Nanobody Substitutions at a Surface of Phosphoglycerate Dehydrogenase

An arginine projects from one helix of this site, its charged tip set among leucine, methionine and isoleucine side chains. Nearby strands offer backbone groups for hydrogen bonding. The target was phosphoglycerate dehydrogenase from Bifidobacterium moukalabense, possibly a single domain of it, and the binder was a 112-residue nanobody. All structures and binding outcomes here were computed, and none was measured.

Target sequence: MNNVLSIAWKLEWLQVHGYVREINGEQTLSTKALSLISKVPVVRLRLAVAKGMLEEGNTFHIPEDMLRDMRRGIKELQAKYNTTSMIEILYAEATK

Starting nanobody: EVQLVESGGGLVQAGGSLRLSCVASGITISNDWMAWYRQPPGNERDWVATIFFAVRIYADSVKGRFTVSRDNAKNTLYLQMNSLEPEDTATYYCWDFNTDIWGQGTLVTVSS

Here is the predicted structure of the unmutated complex.
Amino acid sequence: MNNVLSIAWKLEWLQVHGYVREINGEQTLSTKALSLISKVPVVRLRLAVAKGMLEEGNTFHIPEDMLRDMRRGIKELQAKYNTTSMIEILYAEATK
Amino acid sequence: EVQLVESGGGLVQAGGSLRLSCVASGITISNDWMAWYRQPPGNERDWVATIFFAVRIYADSVKGRFTVSRDNAKNTLYLQMNSLEPEDTATYYCWDFNTDIWGQGTLVTVSS
Repeated sequence: MNNVLSIAWKLEWLQVHGYVREINGEQTLSTKALSLISKVPVVRLRLAVAKGMLEEGNTFHIPEDMLRDMRRGIKELQAKYNTTSMIEILYAEATK
Repeated sequence: EVQLVESGGGLVQAGGSLRLSCVASGITISNDWMAWYRQPPGNERDWVATIFFAVRIYADSVKGRFTVSRDNAKNTLYLQMNSLEPEDTATYYCWDFNTDIWGQGTLVTVSS
């Protein structure tokens, strides 16, 4: 019997706990989830929402420096957990 | 082998629209960080748009005119380009963050 949590199980956990939602056949991230996987502080993301930079469906219109910070954060977490799976990384960060 | 193949480029009048496609093979792109870049003639490659999960991020120069999307069943990334301007003339490339693989590009020419 396999007692290792599957990616499908972890995705369901993330959905039940409000990190991920399915909207129009696509999986969206809460602002907290986006912060966790990118290492961008949630306050910066919430400020972007307040400035109208984040719209319905997690649409952002941001300067390149914030994009660069998000990419760097994702790379750091991929190295930390030795995986490229965004679901694995998000689950690990959300449950630590 | 991982491969990204762009299509849908062509000649279009200013104010027109095009939809670019990027078909992925050898990987499943369903939640991955993927991006569109463009290289205008004689210039460096510029970032255009990014998608991961349903998060969509755009360069200021294309705000409100371009839309990035993904069809997971077809393993295909799209770029819908509306209200095209001559300054949008470029070769457009798709890119996958995890593999660092680029497509071969598709040329878009916008005439005035």

Residues are numbered sequentially along each chain, without an antibody numbering scheme. Substitutions were always in the nanobody, mainly in its binding loops, CDR1 to CDR3. Each trial modified the best design so far, called the baseline, and was compared with it.

1. Arg56 in CDR2 was changed to Thr, and Asn98 in CDR3 to Ser. Arg56 had formed a salt bridge with target Glu26 and a backbone hydrogen bond with Phe60, while Asn98 hydrogen-bonded to target Gln78 and touched Thr84. The variant scored far below the baseline, and no reliable complex emerged. Threonine cannot form a salt bridge, a plausible cost, although the two substitutions were not separated.

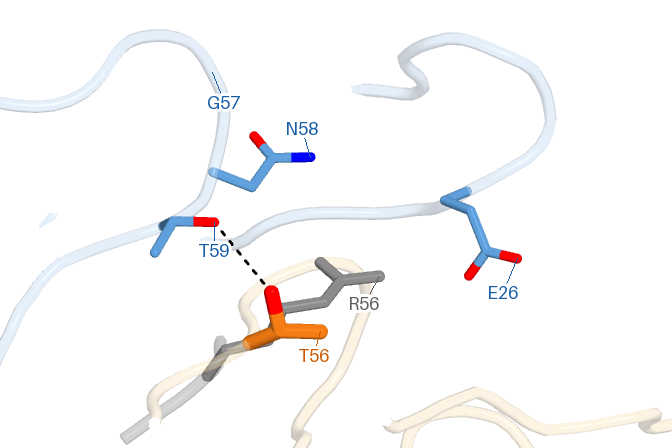
Arg56 to Thr near target Glu26, Asn58 and Thr59, with the old side chain gray, the new one orange and target residues blue. In every panel, a dashed line is a polar contact in that particular model; a bond that most other predictions lack is treated as absent in the text.

2. Two CDR2 residues were replaced, Phe52 to His and Phe53 to Tyr. The first had rested on target Leu34 and Met70, the second on Gln27, Leu29, Met86 and Ile87. This pair was predicted to impair binding severely, and the nanobody could not be placed with confidence. Both substitutions added polar atoms, which may have suited these mostly hydrophobic surroundings poorly.

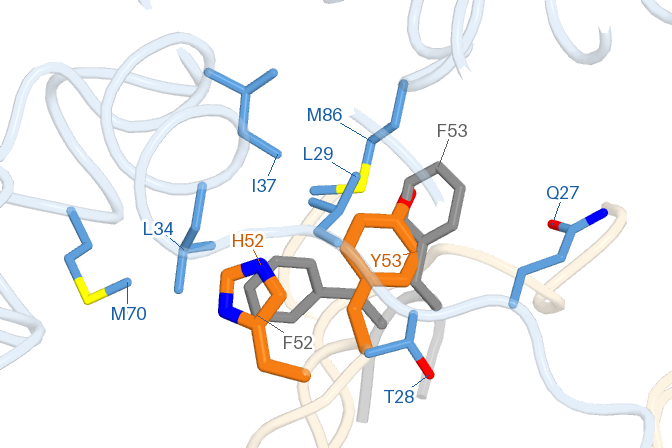
Phe52 to His and Phe53 to Tyr, with target Leu29, Leu34, Met70 and Met86.

3. Trp33 to Phe in CDR1 was combined with Phe52 to Leu. Trp33 had covered target Leu67, Met70, Arg71 and Ile74, and Phe52 had met Leu34 and Met70. The variant outperformed the baseline in silico and replaced it. Phe33 retained target Arg71 and Ile74, Leu52 shifted to Leu29 and Ile37, and nanobody Tyr58 gained contact with target Phe60. Smaller side chains that remained hydrophobic perhaps let the loops settle more comfortably.

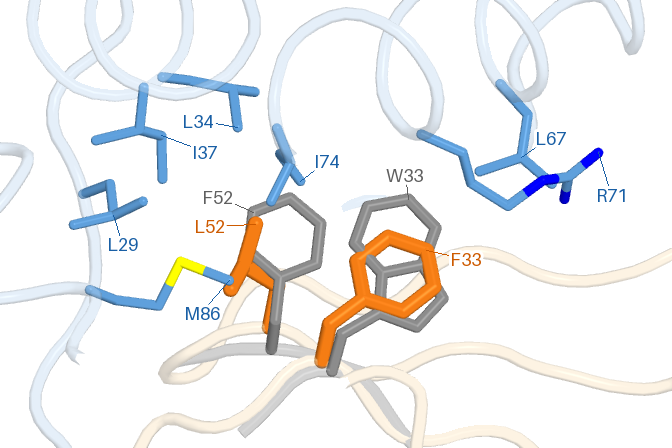
Trp33 to Phe and Phe52 to Leu, with target Leu29, Ile37, Arg71 and Ile74.

4. Asn31 to Asp in CDR1 accompanied Asn98 to Ser. These asparagines had hydrogen-bonded to target Gln27 and Gln78, respectively. The result was greatly inferior by the score and yielded no dependable pose. Aspartate introduces a charge and loses the amide's hydrogen-bond donor, which might have disrupted the link to Gln27.

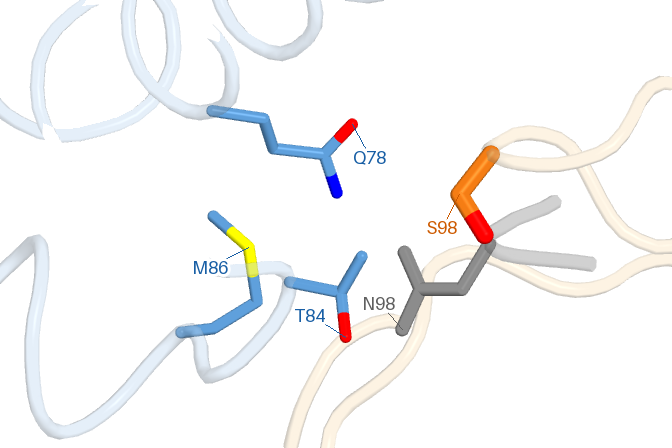
Asn98 to Ser beside target Gln78, Thr84 and Met86.

5. The next substitutions were Phe53 to Gln and Asn98 to Gly. Phe53 had lain against target Gln27, Leu29 and Met86, and Asn98 against Gln78 and Thr84. Together they were expected to reduce affinity sharply, and the binding geometry became uncertain. Losing an aromatic ring at one position and the whole side chain at the other probably weakened two separate footholds.

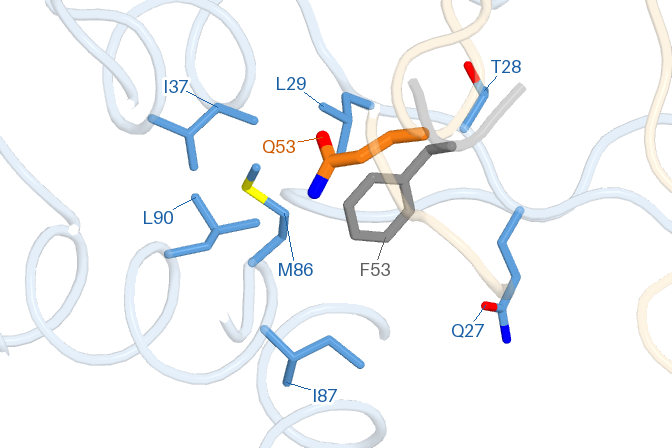
Phe53 to Gln, overlaid on the earlier design's pose, near target Gln27, Leu29, Met86 and Ile87.

6. Asn31 to Ser was paired with Leu52 to Met. Asn31 had hydrogen-bonded to target Gln27, while Leu52 touched Leu29 and Ile37. The variant underperformed badly in silico and had no convincing docked arrangement. Serine may have been too short to reach Gln27, or methionine too flexible to seat the loop.

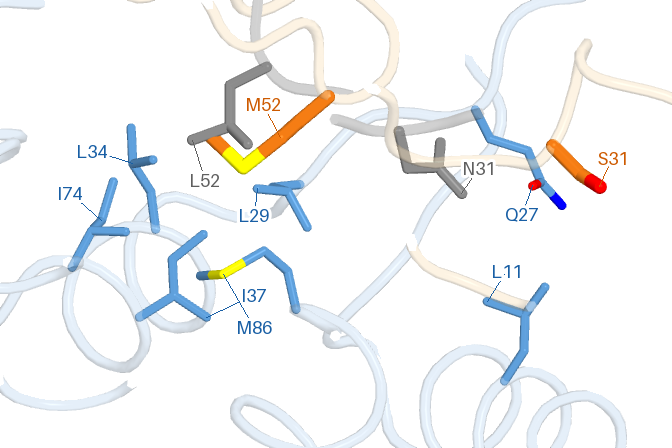
Asn31 to Ser and Leu52 to Met, with target Gln27, Leu29 and Ile37.

7. Three loops changed at once: Ser30 to Asn in CDR1, Ile57 to Phe in CDR2, and Asn98 to Ser in CDR3. Ser30 had no persistent partner, Ile57 touched target Thr59 and Ile62, and Asn98 engaged Gln78 and Thr84. The combination was superior by the score and became the baseline. Phe57 kept both partners and added target Met70, suggesting that the larger ring filled available hydrophobic space. Ser98 preserved the asparagine's contacts, and Asn30 made no steady ones. Nanobody Trp95 gained target Arg71, while Leu52 left target Leu29 and Ile37. Since serine was tolerated here, suspicion in trials 1 and 4 fell more on Thr56 and Asp31.

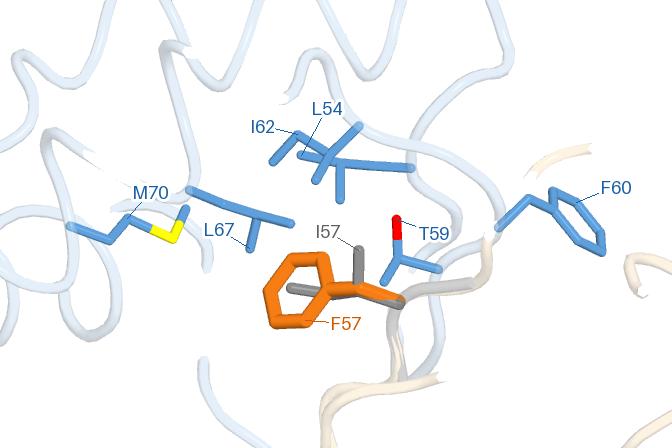
Ile57 to Phe among target Thr59, Phe60, Ile62 and Met70.

8. Phe53 to Tyr was tried with Ala54 to Gly in CDR2. Phe53 had contacted target Gln27, Leu29, Met86 and Ile87. Ala54 had touched target Glu26 and Thr28 and shared a backbone hydrogen bond with Gln27. The score fell far below the baseline's, with no trustworthy pose. An ill-placed hydroxyl or a more flexible loop could have been responsible.

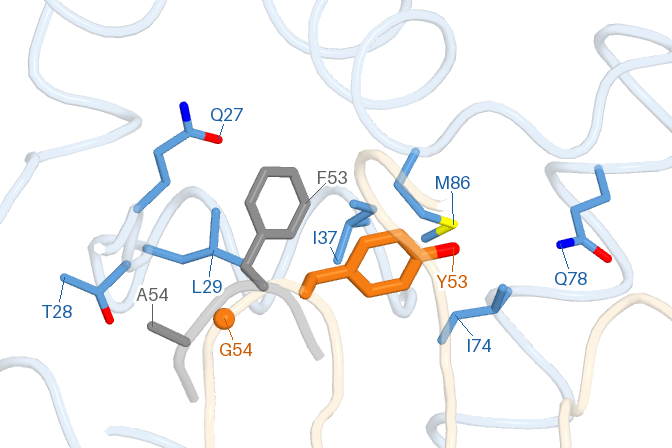
Phe53 to Tyr and Ala54 to Gly, overlaid on the earlier design's pose, with target Gln27, Thr28, Leu29 and Met86.

9. Asp32 in CDR1 was changed to Trp, and Phe97 in CDR3 to Met. Asp32 had only grazed target Thr84 and Met86, whereas Phe97 lay along Arg71, Ile74 and Lys75. A large impairment of binding was predicted. Trp32 found no stable partner, and Met97 touched target Leu67 instead of the former three residues. Nanobody Asn31 also lost its bond to target Gln27, so the disturbance apparently spread beyond the substituted positions.

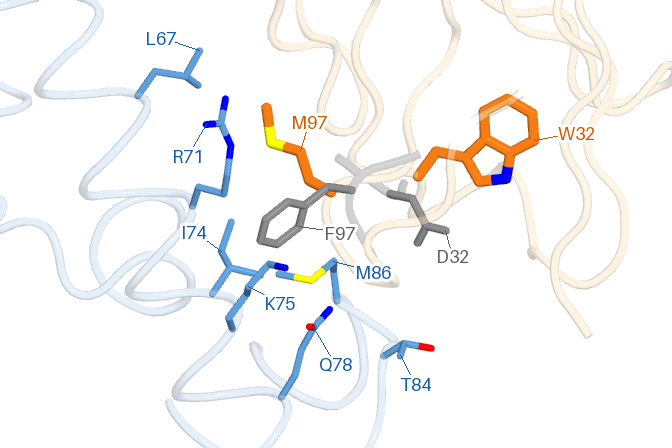
Asp32 to Trp and Phe97 to Met, with target Leu67, Arg71, Ile74, Thr84 and Met86.

10. Ala54 to Gly was joined by Phe97 to Leu. Ala54 had contacted the target strand from Glu26 to Thr28, and Phe97 the helical residues Arg71, Ile74 and Lys75. The pair was expected to enhance affinity and was carried forward. Leu97 held all three helix contacts, so a ring seemed unnecessary there. Gly54 gave up the alanine's packing but kept the backbone bond to target Gln27. Nanobody Arg56 added a backbone bond to target Asn58, Thr50 reached target Leu67, and Leu52 moved from target Met86 to Ile74. Glycine may have eased the loop against the strands, and its tolerance here made Tyr53 the likelier liability in trial 8.

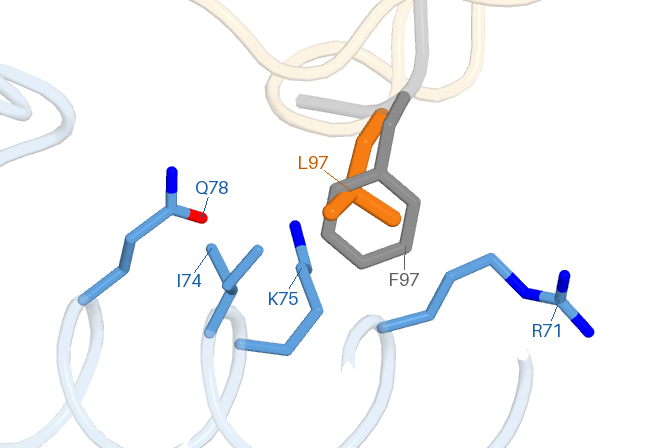
Phe97 to Leu against target Arg71, Ile74 and Lys75.

11. Within CDR2, Ile51 to Val was combined with Phe53 to Leu. Ile51 had brushed target Glu26, and Phe53 had spanned Leu29, Met86 and Ile87. This variant scored below the baseline. Val51 made no lasting contact, and Leu53 retained only Leu29. Although nanobody Tyr37 gained a hydrogen bond to target Arg71, leucine was probably too small to replace the ring.

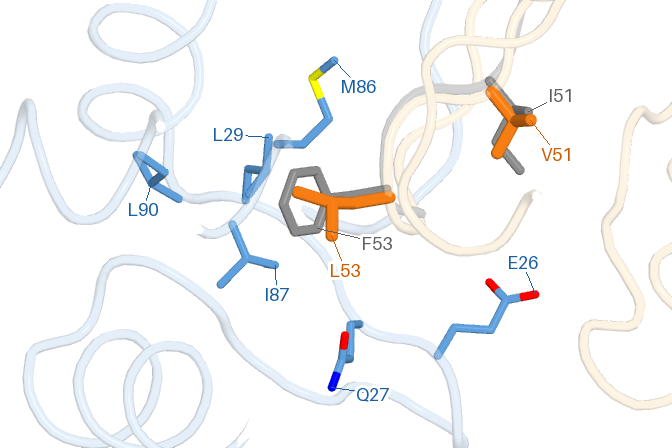
Ile51 to Val and Phe53 to Leu, with target Glu26, Leu29, Met86 and Ile87.

12. Phe53 to Tyr was paired with Leu97 to Met. The original residues had occupied two target patches, Leu29, Met86 and Ile87 for Phe53, and Arg71, Ile74 and Lys75 for Leu97. The design was markedly inferior by the score. Both replacements kept those partners, and Tyr53 added Gln27, so their own contacts did not explain the decline. A possible cause lay next door, where nanobody Ser98 lost its hydrogen bonds to target Lys75 and Gln78.

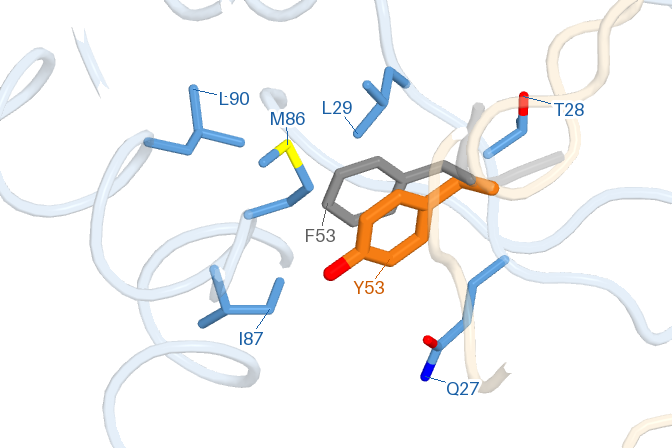
Phe53 to Tyr near target Gln27, Leu29, Met86 and Ile87.

13. Met34 to Leu in CDR1 was made together with Phe53 to Tyr and Leu97 to Met. Met34 had no steady target contact, while the other two occupied the patches just described. The trio underperformed the baseline by a wide margin in silico. Nanobody Leu34 remained out of contact and offered no evident rescue. Met97 formed a backbone bond to target Lys75 as Ser98 lost one, and it no longer touched Arg71, suggesting a shift in CDR3.

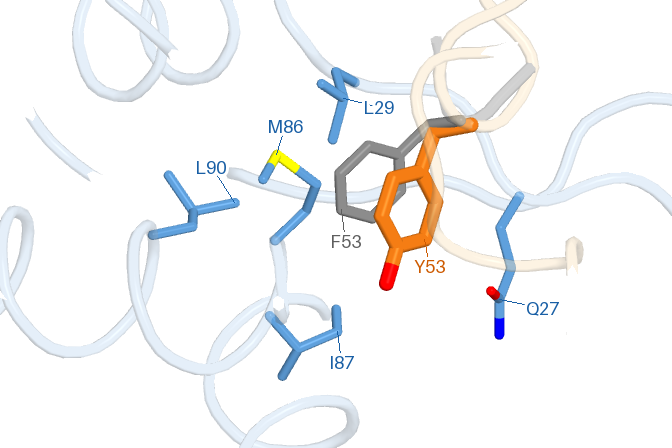
Phe53 to Tyr, with target Gln27, Leu29, Met86 and Leu90.

14. Thr99 to Asn in CDR3 accompanied Phe53 to Tyr and Leu97 to Met. Thr99 had lacked a consistent partner, unlike Phe53 at the target's Leu29 patch and Leu97 on its Arg71 helix. The variant was predicted to impair binding, though less severely than in trial 12. Asn99 hydrogen-bonded to target Thr84 and Tyr53 to the backbone of Met86, but Met97 kept only Arg71. As Asn99 was the sole difference from trial 12, it appeared to compensate in part, perhaps through its new bond.

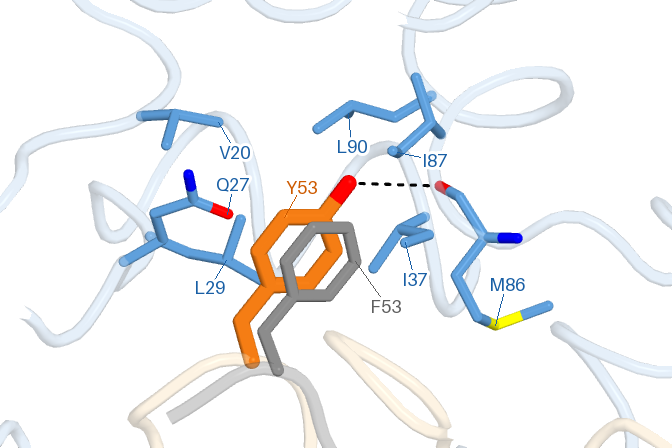
Phe53 to Tyr among target Val20, Gln27, Leu29, Ile37 and Met86.

15. Asp32 to Trp was combined with Phe53 to Tyr. Asp32 had scarcely reached target Thr84 and Met86, and Phe53 had rested on Leu29, Met86 and Ile87. A steep reduction in affinity was expected. Trp32 contacted Met86 and bonded to the Thr84 backbone, while Tyr53 bonded to target Gln27 but lost Ile87. Nanobody Gly54 lost its backbone bond to Gln27, so the new polar contacts may have come at the expense of CDR2's alignment.

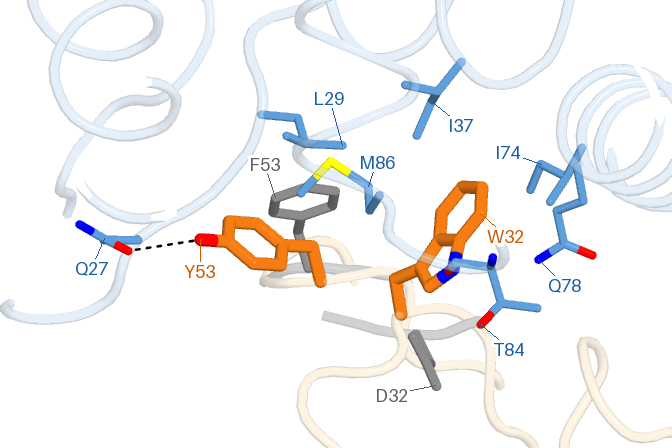
Asp32 to Trp and Phe53 to Tyr, with target Gln27, Leu29, Thr84 and Met86.

16. Asp32 to Trp was paired with Leu97 to Met. Asp32 had sat at the fringe of target Thr84 and Met86, and Leu97 against Arg71, Ile74 and Lys75. The variant scored far below the baseline. Trp32 had no regular partner, Met97 retained only Arg71, and nanobody Phe33 and Leu52 lost target Leu67 and Ile74, respectively. Added bulk in CDR1 or a more flexible side chain in CDR3 may have loosened the packing along the helix.

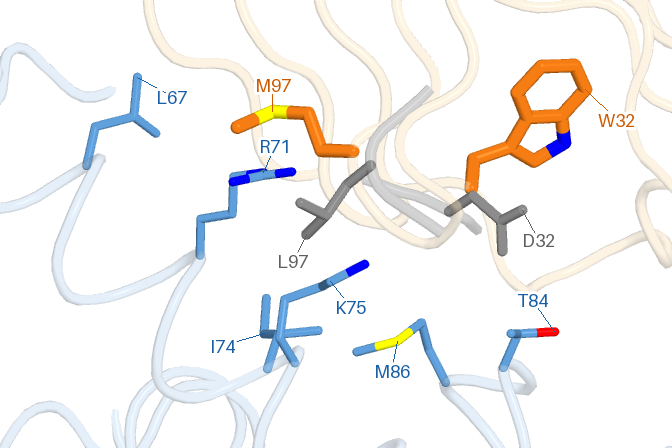
Asp32 to Trp and Leu97 to Met, with target Arg71, Ile74, Lys75 and Thr84.

17. CDR2 received Thr50 to Asp, Phe53 to Leu and Tyr58 to Glu. Thr50 had touched target Leu67, and Phe53 had covered Leu29, Met86 and Ile87. Tyr58 had lain against target Thr59 and His61, with a backbone bond to Phe60. The combination was inferior by the score. Asp50 formed a salt bridge with target Arg71, and Glu58 kept the tyrosine's contacts while adding a backbone bond to His61, but Leu53 lost Met86. Reduced hydrophobic coverage, or the cost of stripping water from two carboxylates, may have outweighed these gains.

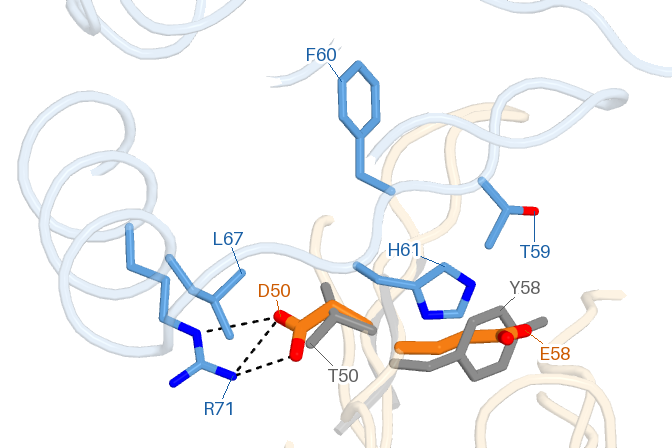
Thr50 to Asp and Tyr58 to Glu, with target Thr59, Phe60, His61, Leu67 and Arg71.

The best design overall came from trial 10. It carried Asn30, Phe33, Leu52, Gly54, Phe57, Leu97 and Ser98, scored far above the starting nanobody, and had a confidently predicted interface.

Final nanobody: EVQLVESGGGLVQAGGSLRLSCVASGITINNDFMAWYRQPPGNERDWVATILFGVRFYADSVKGRFTVSRDNAKNTLYLQMNSLEPEDTATYYCWDLSTDIWGQGTLVTVSS

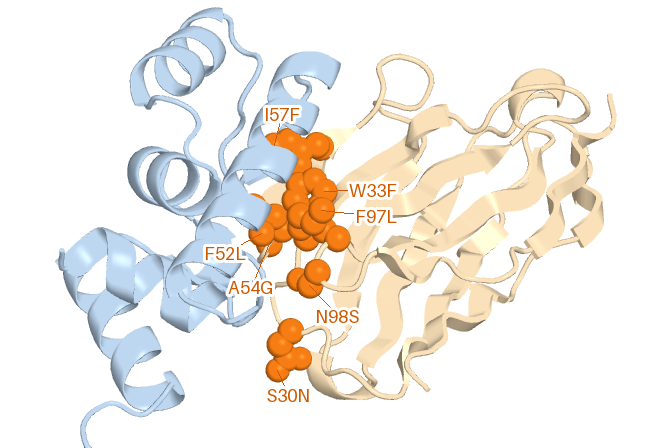
The final complex, with the target pale blue, the nanobody pale orange and side chains that differ from the start shown as orange spheres.

Against this target, the predictions favored hydrophobic coverage of the helix bearing Leu67, Met70, Arg71, Ile74 and Lys75. Nanobody Phe33, Leu52, Phe57 and Leu97 supplied it, supported by Trp47, Thr50 and Trp95. Moderate size was enough at positions 33, 52 and 97, while position 57 accommodated a ring. The target patch of Leu29, Met86 and Ile87 appeared to prefer phenylalanine at nanobody position 53.

The favored design also aligned CDR2 with the target's strands, through backbone bonds from Gly54 to target Gln27, from Arg56 to target Asn58 and Phe60, and from Tyr58 to target Phe60. Arg56 supplied a positive charge for target Glu26, and the small, polar Ser98 bonded to target Gln78.

The predictions disfavored every variant that replaced Phe53, Arg56 or Asn31, or introduced Trp32 or Met97, although none of these substitutions was tested alone. New hydrogen bonds and salt bridges were not enough to improve the score when established packing or backbone bonds were lost.